# Mutations in a minibinder for adenosylmethionine decarboxylase

The target is adenosylmethionine decarboxylase from Pseudomonadota.

Target sequence: MQGLHLTADLQGVDAALAIMTDPVALGALCREAVAVAGLQGVAELMHRFGPADGQGGITGVVLLAESHLAVHTWPELGAVTLDVYVCNYGGDNSDKARALLDALIRHFEPGEVGRQQLLRG

Starting binder sequence: SERRRGILQLLDASLDAAIAALLEAFRRLRRAKTDGEFEQIVEDLENDKERTYQDFKRQMQERFGSDEYVDDFKEFQDGLVAFIKKLGDKKFHS

Every structure here is computed, and each mutation's effect comes from comparing predicted interfaces rather than from measurement.

## p.Leu11Ile

Can isoleucine stand in for Leu11 on the binder's first helix?

The mutation is predicted to be strongly deleterious. Leucine lies against the target's Phe49 and Trp74, whereas isoleucine keeps only Trp74, and binder Asp72 loses its backbone hydrogen bond to target His47. Branching closer to the backbone probably fits these aromatic rings less well.

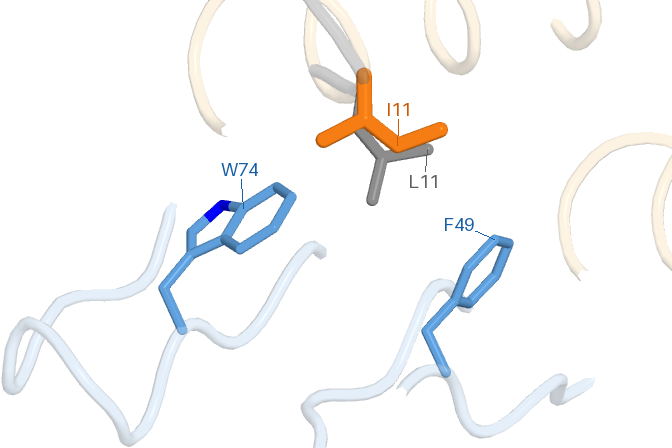
The p.Leu11Ile site, with the old side chain in gray, the new one in orange, and target Phe49 and Trp74 in blue. Each close-up shows one of several predicted models, with close polar atoms joined by dashes; some don't hold up in repeat predictions, and the text doesn't count them.

## p.Leu80Ala

What happens when Leu80, on the binder's third helix, shrinks to alanine?

This is predicted to be neutral, so the starting design remains the running best. Leucine rests on target Leu45, which alanine only grazes. Binder Phe76 meanwhile gains contact with target Phe49, and the long side chain at position 80 appears dispensable.

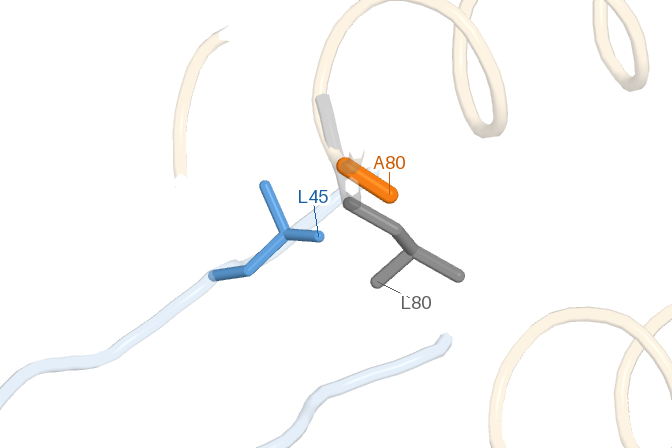
The p.Leu80Ala site beside target Leu45.

## p.Asp72Arg

How does the binder fare with arginine replacing Asp72 on its third helix?

The mutant comes out behind in the prediction. Arginine preserves the backbone hydrogen bond to target His47 and the contact with target Phe49, but drops aspartate's hydrogen bond to the backbone of target Gly50. Aspartate can accept a bond from a backbone amide and arginine's side chain cannot, which may explain the cost.

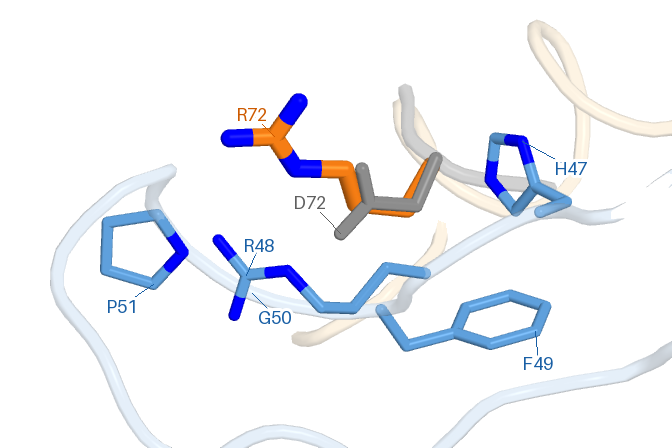
The p.Asp72Arg site with the target stretch from His47 to Pro51.

## p.Arg4Asp

What does reversing the charge of binder Arg4 do?

Aspartate here is predicted to be severely damaging. The salt bridge from the first helix to target Glu76 disappears, and the short, acidic replacement finds no lasting partner. Binder Tyr69 also leaves target Phe49, and binder Asp72 loses its backbone bond to target His47, suggesting that the charge pair helps seat the wider interface.

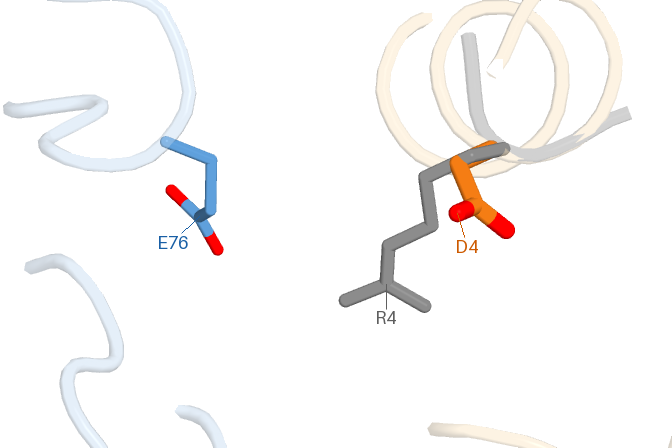
The p.Arg4Asp site with target Glu76.

## p.Leu15His

How does histidine compare with Leu15 on the binder's first helix?

It falls far behind in the prediction. Leucine contacts target Phe49; histidine keeps that contact, reaches target His72 and Thr59, and hydrogen bonds to the threonine. These additions do not explain the result, though enclosing a rigid, polar ring may cost more than the bond repays.

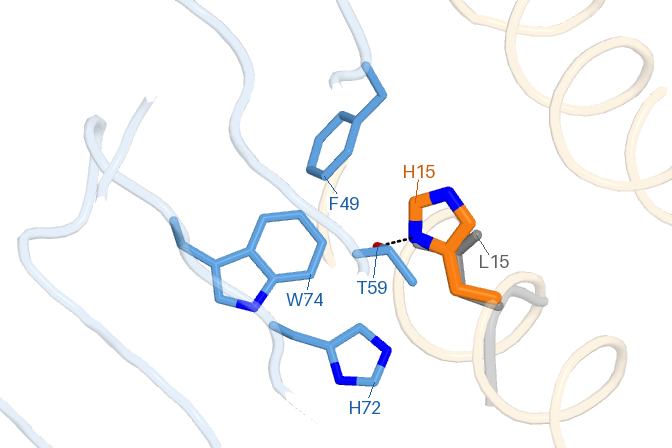
The p.Leu15His site among target Phe49, Thr59, His72 and Trp74.

## p.Leu8Glu

What if Leu8, on the binder's first helix, becomes glutamate?

The predicted effect is highly deleterious. Leucine sits against the target's Trp74 and Leu77. Glutamate loses Leu77 and brings a negative charge close to target Glu76, whose salt bridge with binder Arg4 breaks. Repulsion and reduced hydrophobic contact probably both contribute.

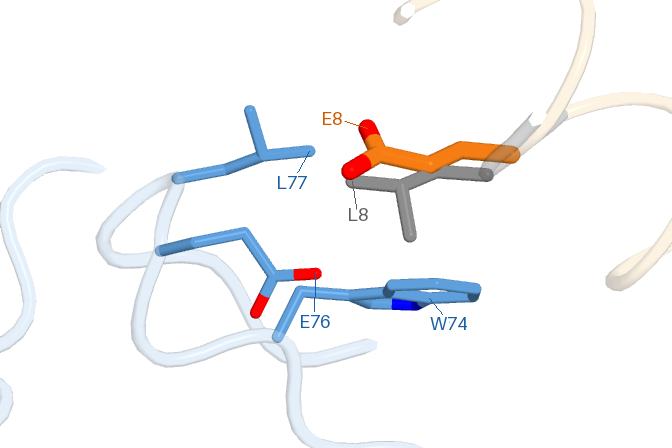
The p.Leu8Glu site near target Trp74, Glu76 and Leu77.

## p.Gly79Phe

What comes of putting phenylalanine in place of Gly79 on the binder's third helix?

The mutation is predicted to be very damaging. Glycine only skims target Leu45, while phenylalanine leans on target His47, and binder Tyr69 gains a hydrogen bond to target Glu76. The contacts offer no clear cause, but a broad, stiff ring may be hard to accommodate here.

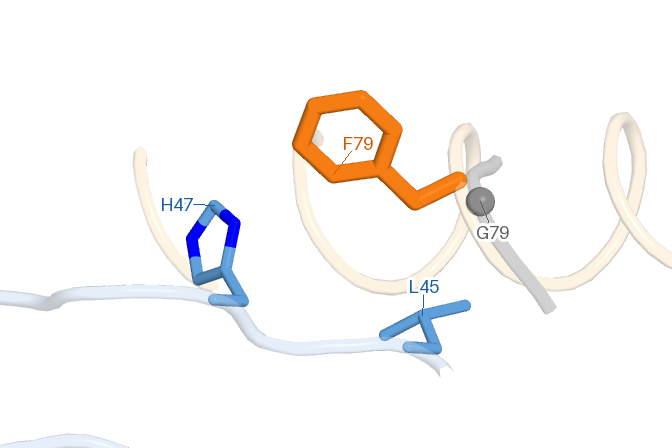
The p.Gly79Phe site with target Leu45 and His47.

## p.Phe83Trp

How does the design respond when binder Phe83 grows to tryptophan?

This mutant comes out far behind in the prediction. From the third helix, phenylalanine meets the target's Ala43, Glu44 and Leu63, and tryptophan adds Leu45 and Val61. However, binder Asp72 loses its backbone bond to target His47, so the larger ring may be displacing the helix.

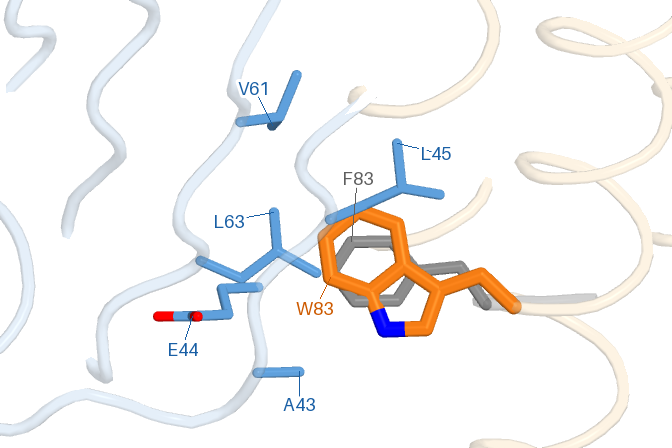
The p.Phe83Trp site among target Ala43, Glu44, Leu45, Val61 and Leu63.

## p.Leu15Ser

What does serine do in place of binder Leu15?

It is predicted to be tolerated, without a gain. Leucine's contact with target Phe49 fades to a light touch on Phe49, Thr59 and His72, and binder Leu11 leaves target Trp74. New hydrogen bonds from binder Asp12 to target His72 and binder Asp72 to target His47 may compensate. Since serine is also polar, histidine's penalty more likely involves bulk or shape.

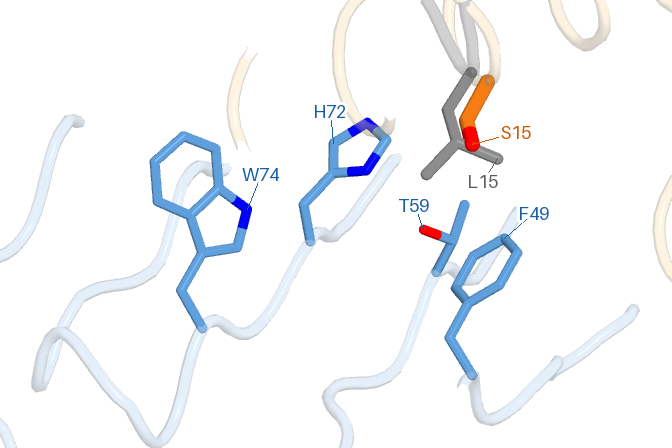
The p.Leu15Ser site among target Phe49, Thr59, His72 and Trp74.

## p.Tyr53Arg

Does it matter if Tyr53, on the binder's second helix, becomes arginine?

The mutant comes out level in the prediction. Neither side chain holds a contact with the target, which probably explains why such a different chemistry changes so little.

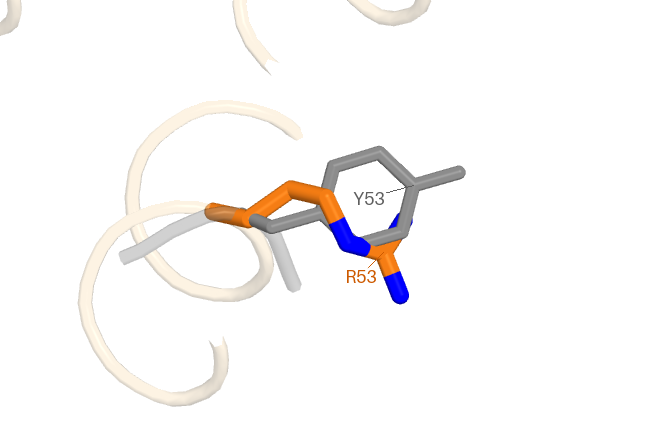
The p.Tyr53Arg site, with no target residue near enough to be drawn.

## p.Asp16Thr

What follows from swapping Asp16 for threonine on the binder's first helix?

The swap is predicted to be neutral. Aspartate hydrogen bonds to target His72, while threonine has no persistent partner. That bond seems to add little, as is common when polar groups can bond to water instead.

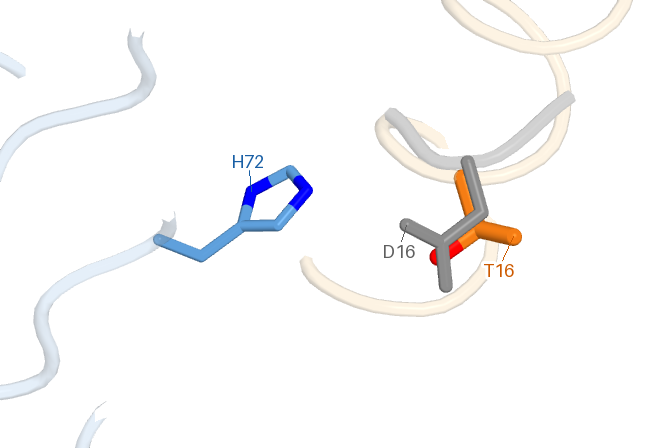
The p.Asp16Thr site beside target His72.

## p.Gly79Lys

How does lysine fare in place of binder Gly79?

It is predicted to be beneficial, and this mutant becomes the running best. Where glycine hardly reaches target Leu45, lysine lies along the target's Leu45 and His47 and hydrogen bonds to the histidine. Binder Leu15, Arg30 and Glu75 also gain contacts with target His72, Glu66 and His47, respectively. Unlike phenylalanine, lysine offers a flexible chain with a polar tip, which plausibly suits this partly hydrophobic, partly polar patch.

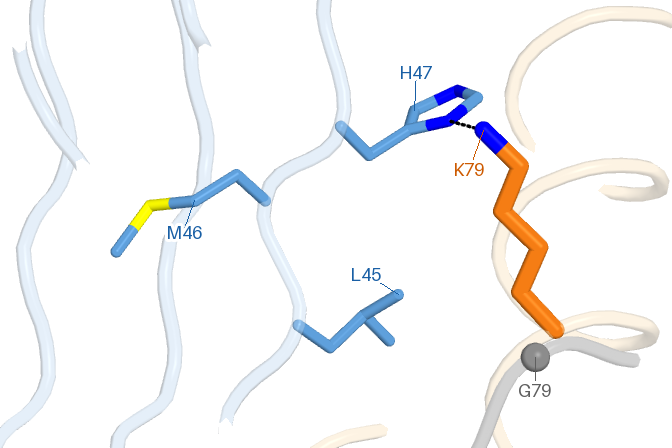
The p.Gly79Lys site with target Leu45, Met46 and His47.

## p.Leu8His

With Lys79 in the binder, what is the effect of changing its Leu8 to histidine?

The prediction puts this mutant behind the running best. Histidine retains leucine's contacts with target Trp74, Glu76 and Leu77 and adds a hydrogen bond to Glu76, while binder Arg30 parts from target Glu66. Together with the glutamate result, this suggests a preference for a nonpolar side chain.

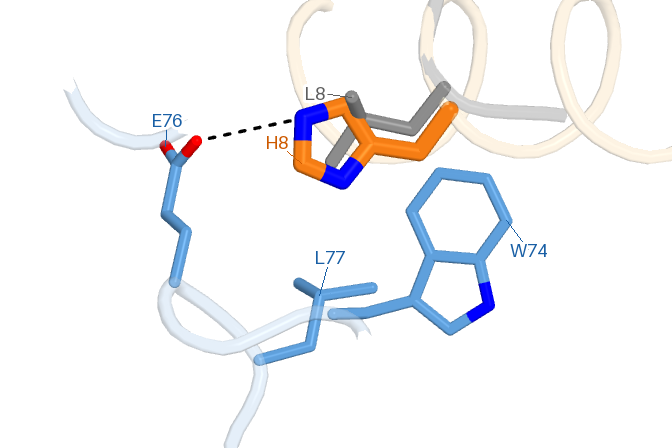
The p.Leu8His site near target Trp74, Glu76 and Leu77.

## p.Asp12Glu

What if Asp12, on the binder's first helix, is lengthened to glutamate?

The mutation is predicted to be advantageous, making p.Asp12Glu/p.Gly79Lys the running best. Aspartate contacts only target Trp74, whereas glutamate also meets target His72 and hydrogen bonds to target Thr81. The charge is unchanged, so the gain likely comes from the extra reach across the target's strands.

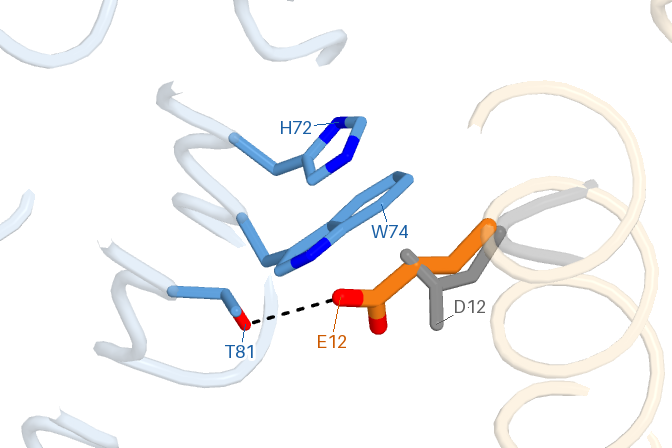
The p.Asp12Glu site with target His72, Trp74 and Thr81.

## p.Phe83Leu

How does leucine compare with binder Phe83?

Leucine comes out ahead in the prediction and joins the running best. It keeps target Ala43 but gives up the ring's contacts with target Glu44 and Leu63. In exchange, binder Phe26 reaches target Val42 and binder Leu87 reaches target Ala43. A smaller residue may let its neighbours settle closer, a reading consistent with tryptophan's penalty.

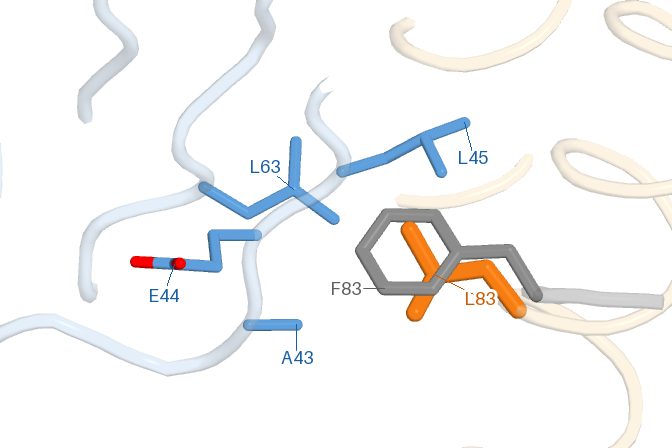
The p.Phe83Leu site among target Ala43, Glu44, Leu45 and Leu63.

## p.Arg27Glu

What happens when glutamate replaces Arg27 on the binder's first helix?

The charge reversal is predicted to be neutral and is not kept. Arginine has no regular target partner, while glutamate touches target Met1. Elsewhere, binder Glu12 gains a hydrogen bond to target Trp74 and binder Ile19 meets target Ala70, but binder Asp16 nears the like-charged target Asp83. These effects may cancel.

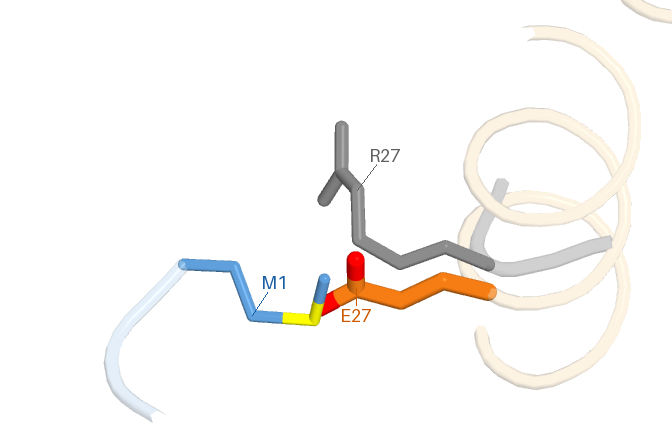
The p.Arg27Glu site beside target Met1.

## p.Leu87Ile

Can isoleucine take over from Leu87 on the binder's third helix?

The exchange is predicted to be tolerated but brings no advantage, so leucine stays. Both residues rest against target Ala43. Branching seems to matter less here than at binder position 11.

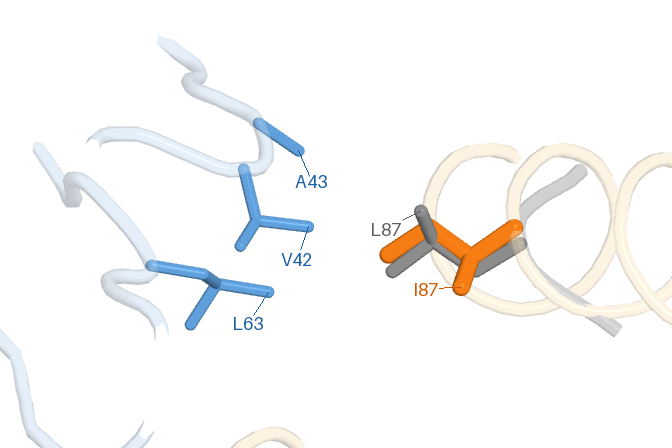
The p.Leu87Ile site with target Val42, Ala43 and Leu63.

## p.Arg27Lys

What about lysine in place of binder Arg27?

The two come out about even in the prediction, and arginine is retained. Neither engages the target consistently. With glutamate also neutral, this position shows no evident charge preference.

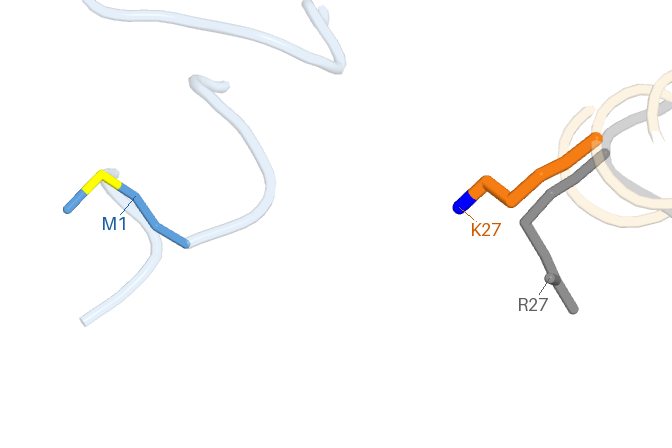
The p.Arg27Lys site beside target Met1.

## p.Phe26Trp

What does tryptophan do in place of Phe26 on the binder's first helix?

Its predicted effect is neutral, leaving the running best unchanged. Both rings lie against target Val42 and Leu63, and tryptophan adds a hydrogen bond to the backbone of target Leu64. There appears to be room for the larger ring, though the bond yields no net benefit.

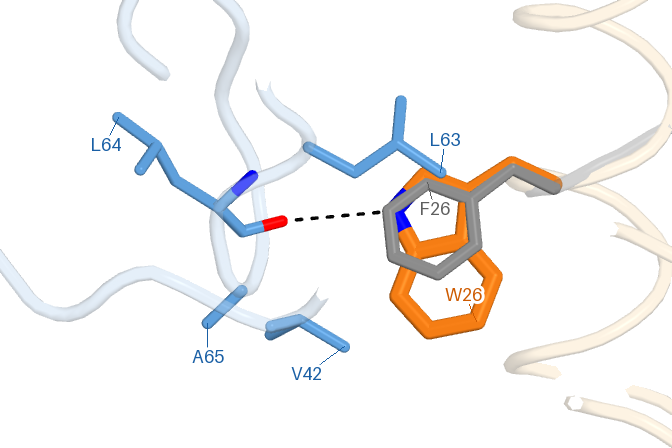
The p.Phe26Trp site among target Val42, Leu63, Leu64 and Ala65.

## p.Asp12Glu/p.Gly79Lys/p.Phe83Leu

The overall best design carries these three mutations. It comes out far ahead of the start in the prediction, with a confidently modelled interface.

Its sequence: SERRRGILQLLEASLDAAIAALLEAFRRLRRAKTDGEFEQIVEDLENDKERTYQDFKRQMQERFGSDEYVDDFKEFQDKLVALIKKLGDKKFHS

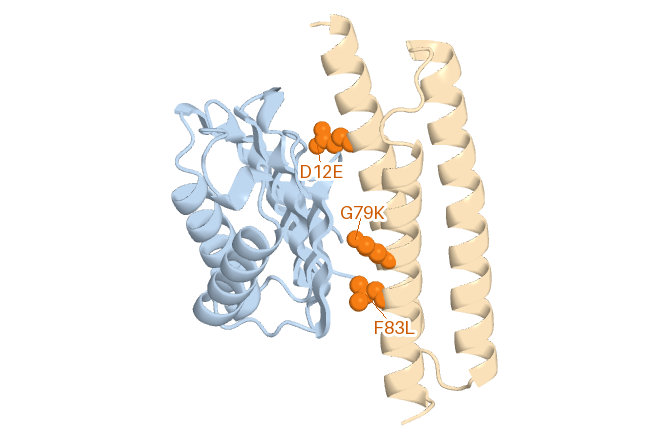
The whole final complex, with the target in pale blue, the binder in pale orange, and side chains that differ from the start as orange spheres.

What does this target want from a binder?

The predictions favor two helices laid across the target's strands. On the binder's first helix, they favor a positive Arg4 opposite target Glu76, a nonpolar Leu8 against target Trp74 and Leu77, and the particular shape of Leu11 against target Phe49 and Trp74. Binder position 12 does better with an acid long enough to reach target Thr81.

On the third helix, they favor binder Asp72 bonding to the backbone of target Gly50, a flexible Lys79 over target Leu45 and His47, and a modestly sized Leu83 beside target Ala43. Binder Phe76 covers target Leu45, His47, Phe49 and Thr59, although no mutant tests it. Binder positions 16, 26, 27, 53, 80 and 87 tolerate the replacements tried.

The predictions disfavor acids at binder positions 4 and 8, histidine at 8 or 15, isoleucine at 11, arginine at 72, and bulky rings at 79 or 83. Added contacts alone are a poor guide, since several mutants touch more of the target and still come out behind.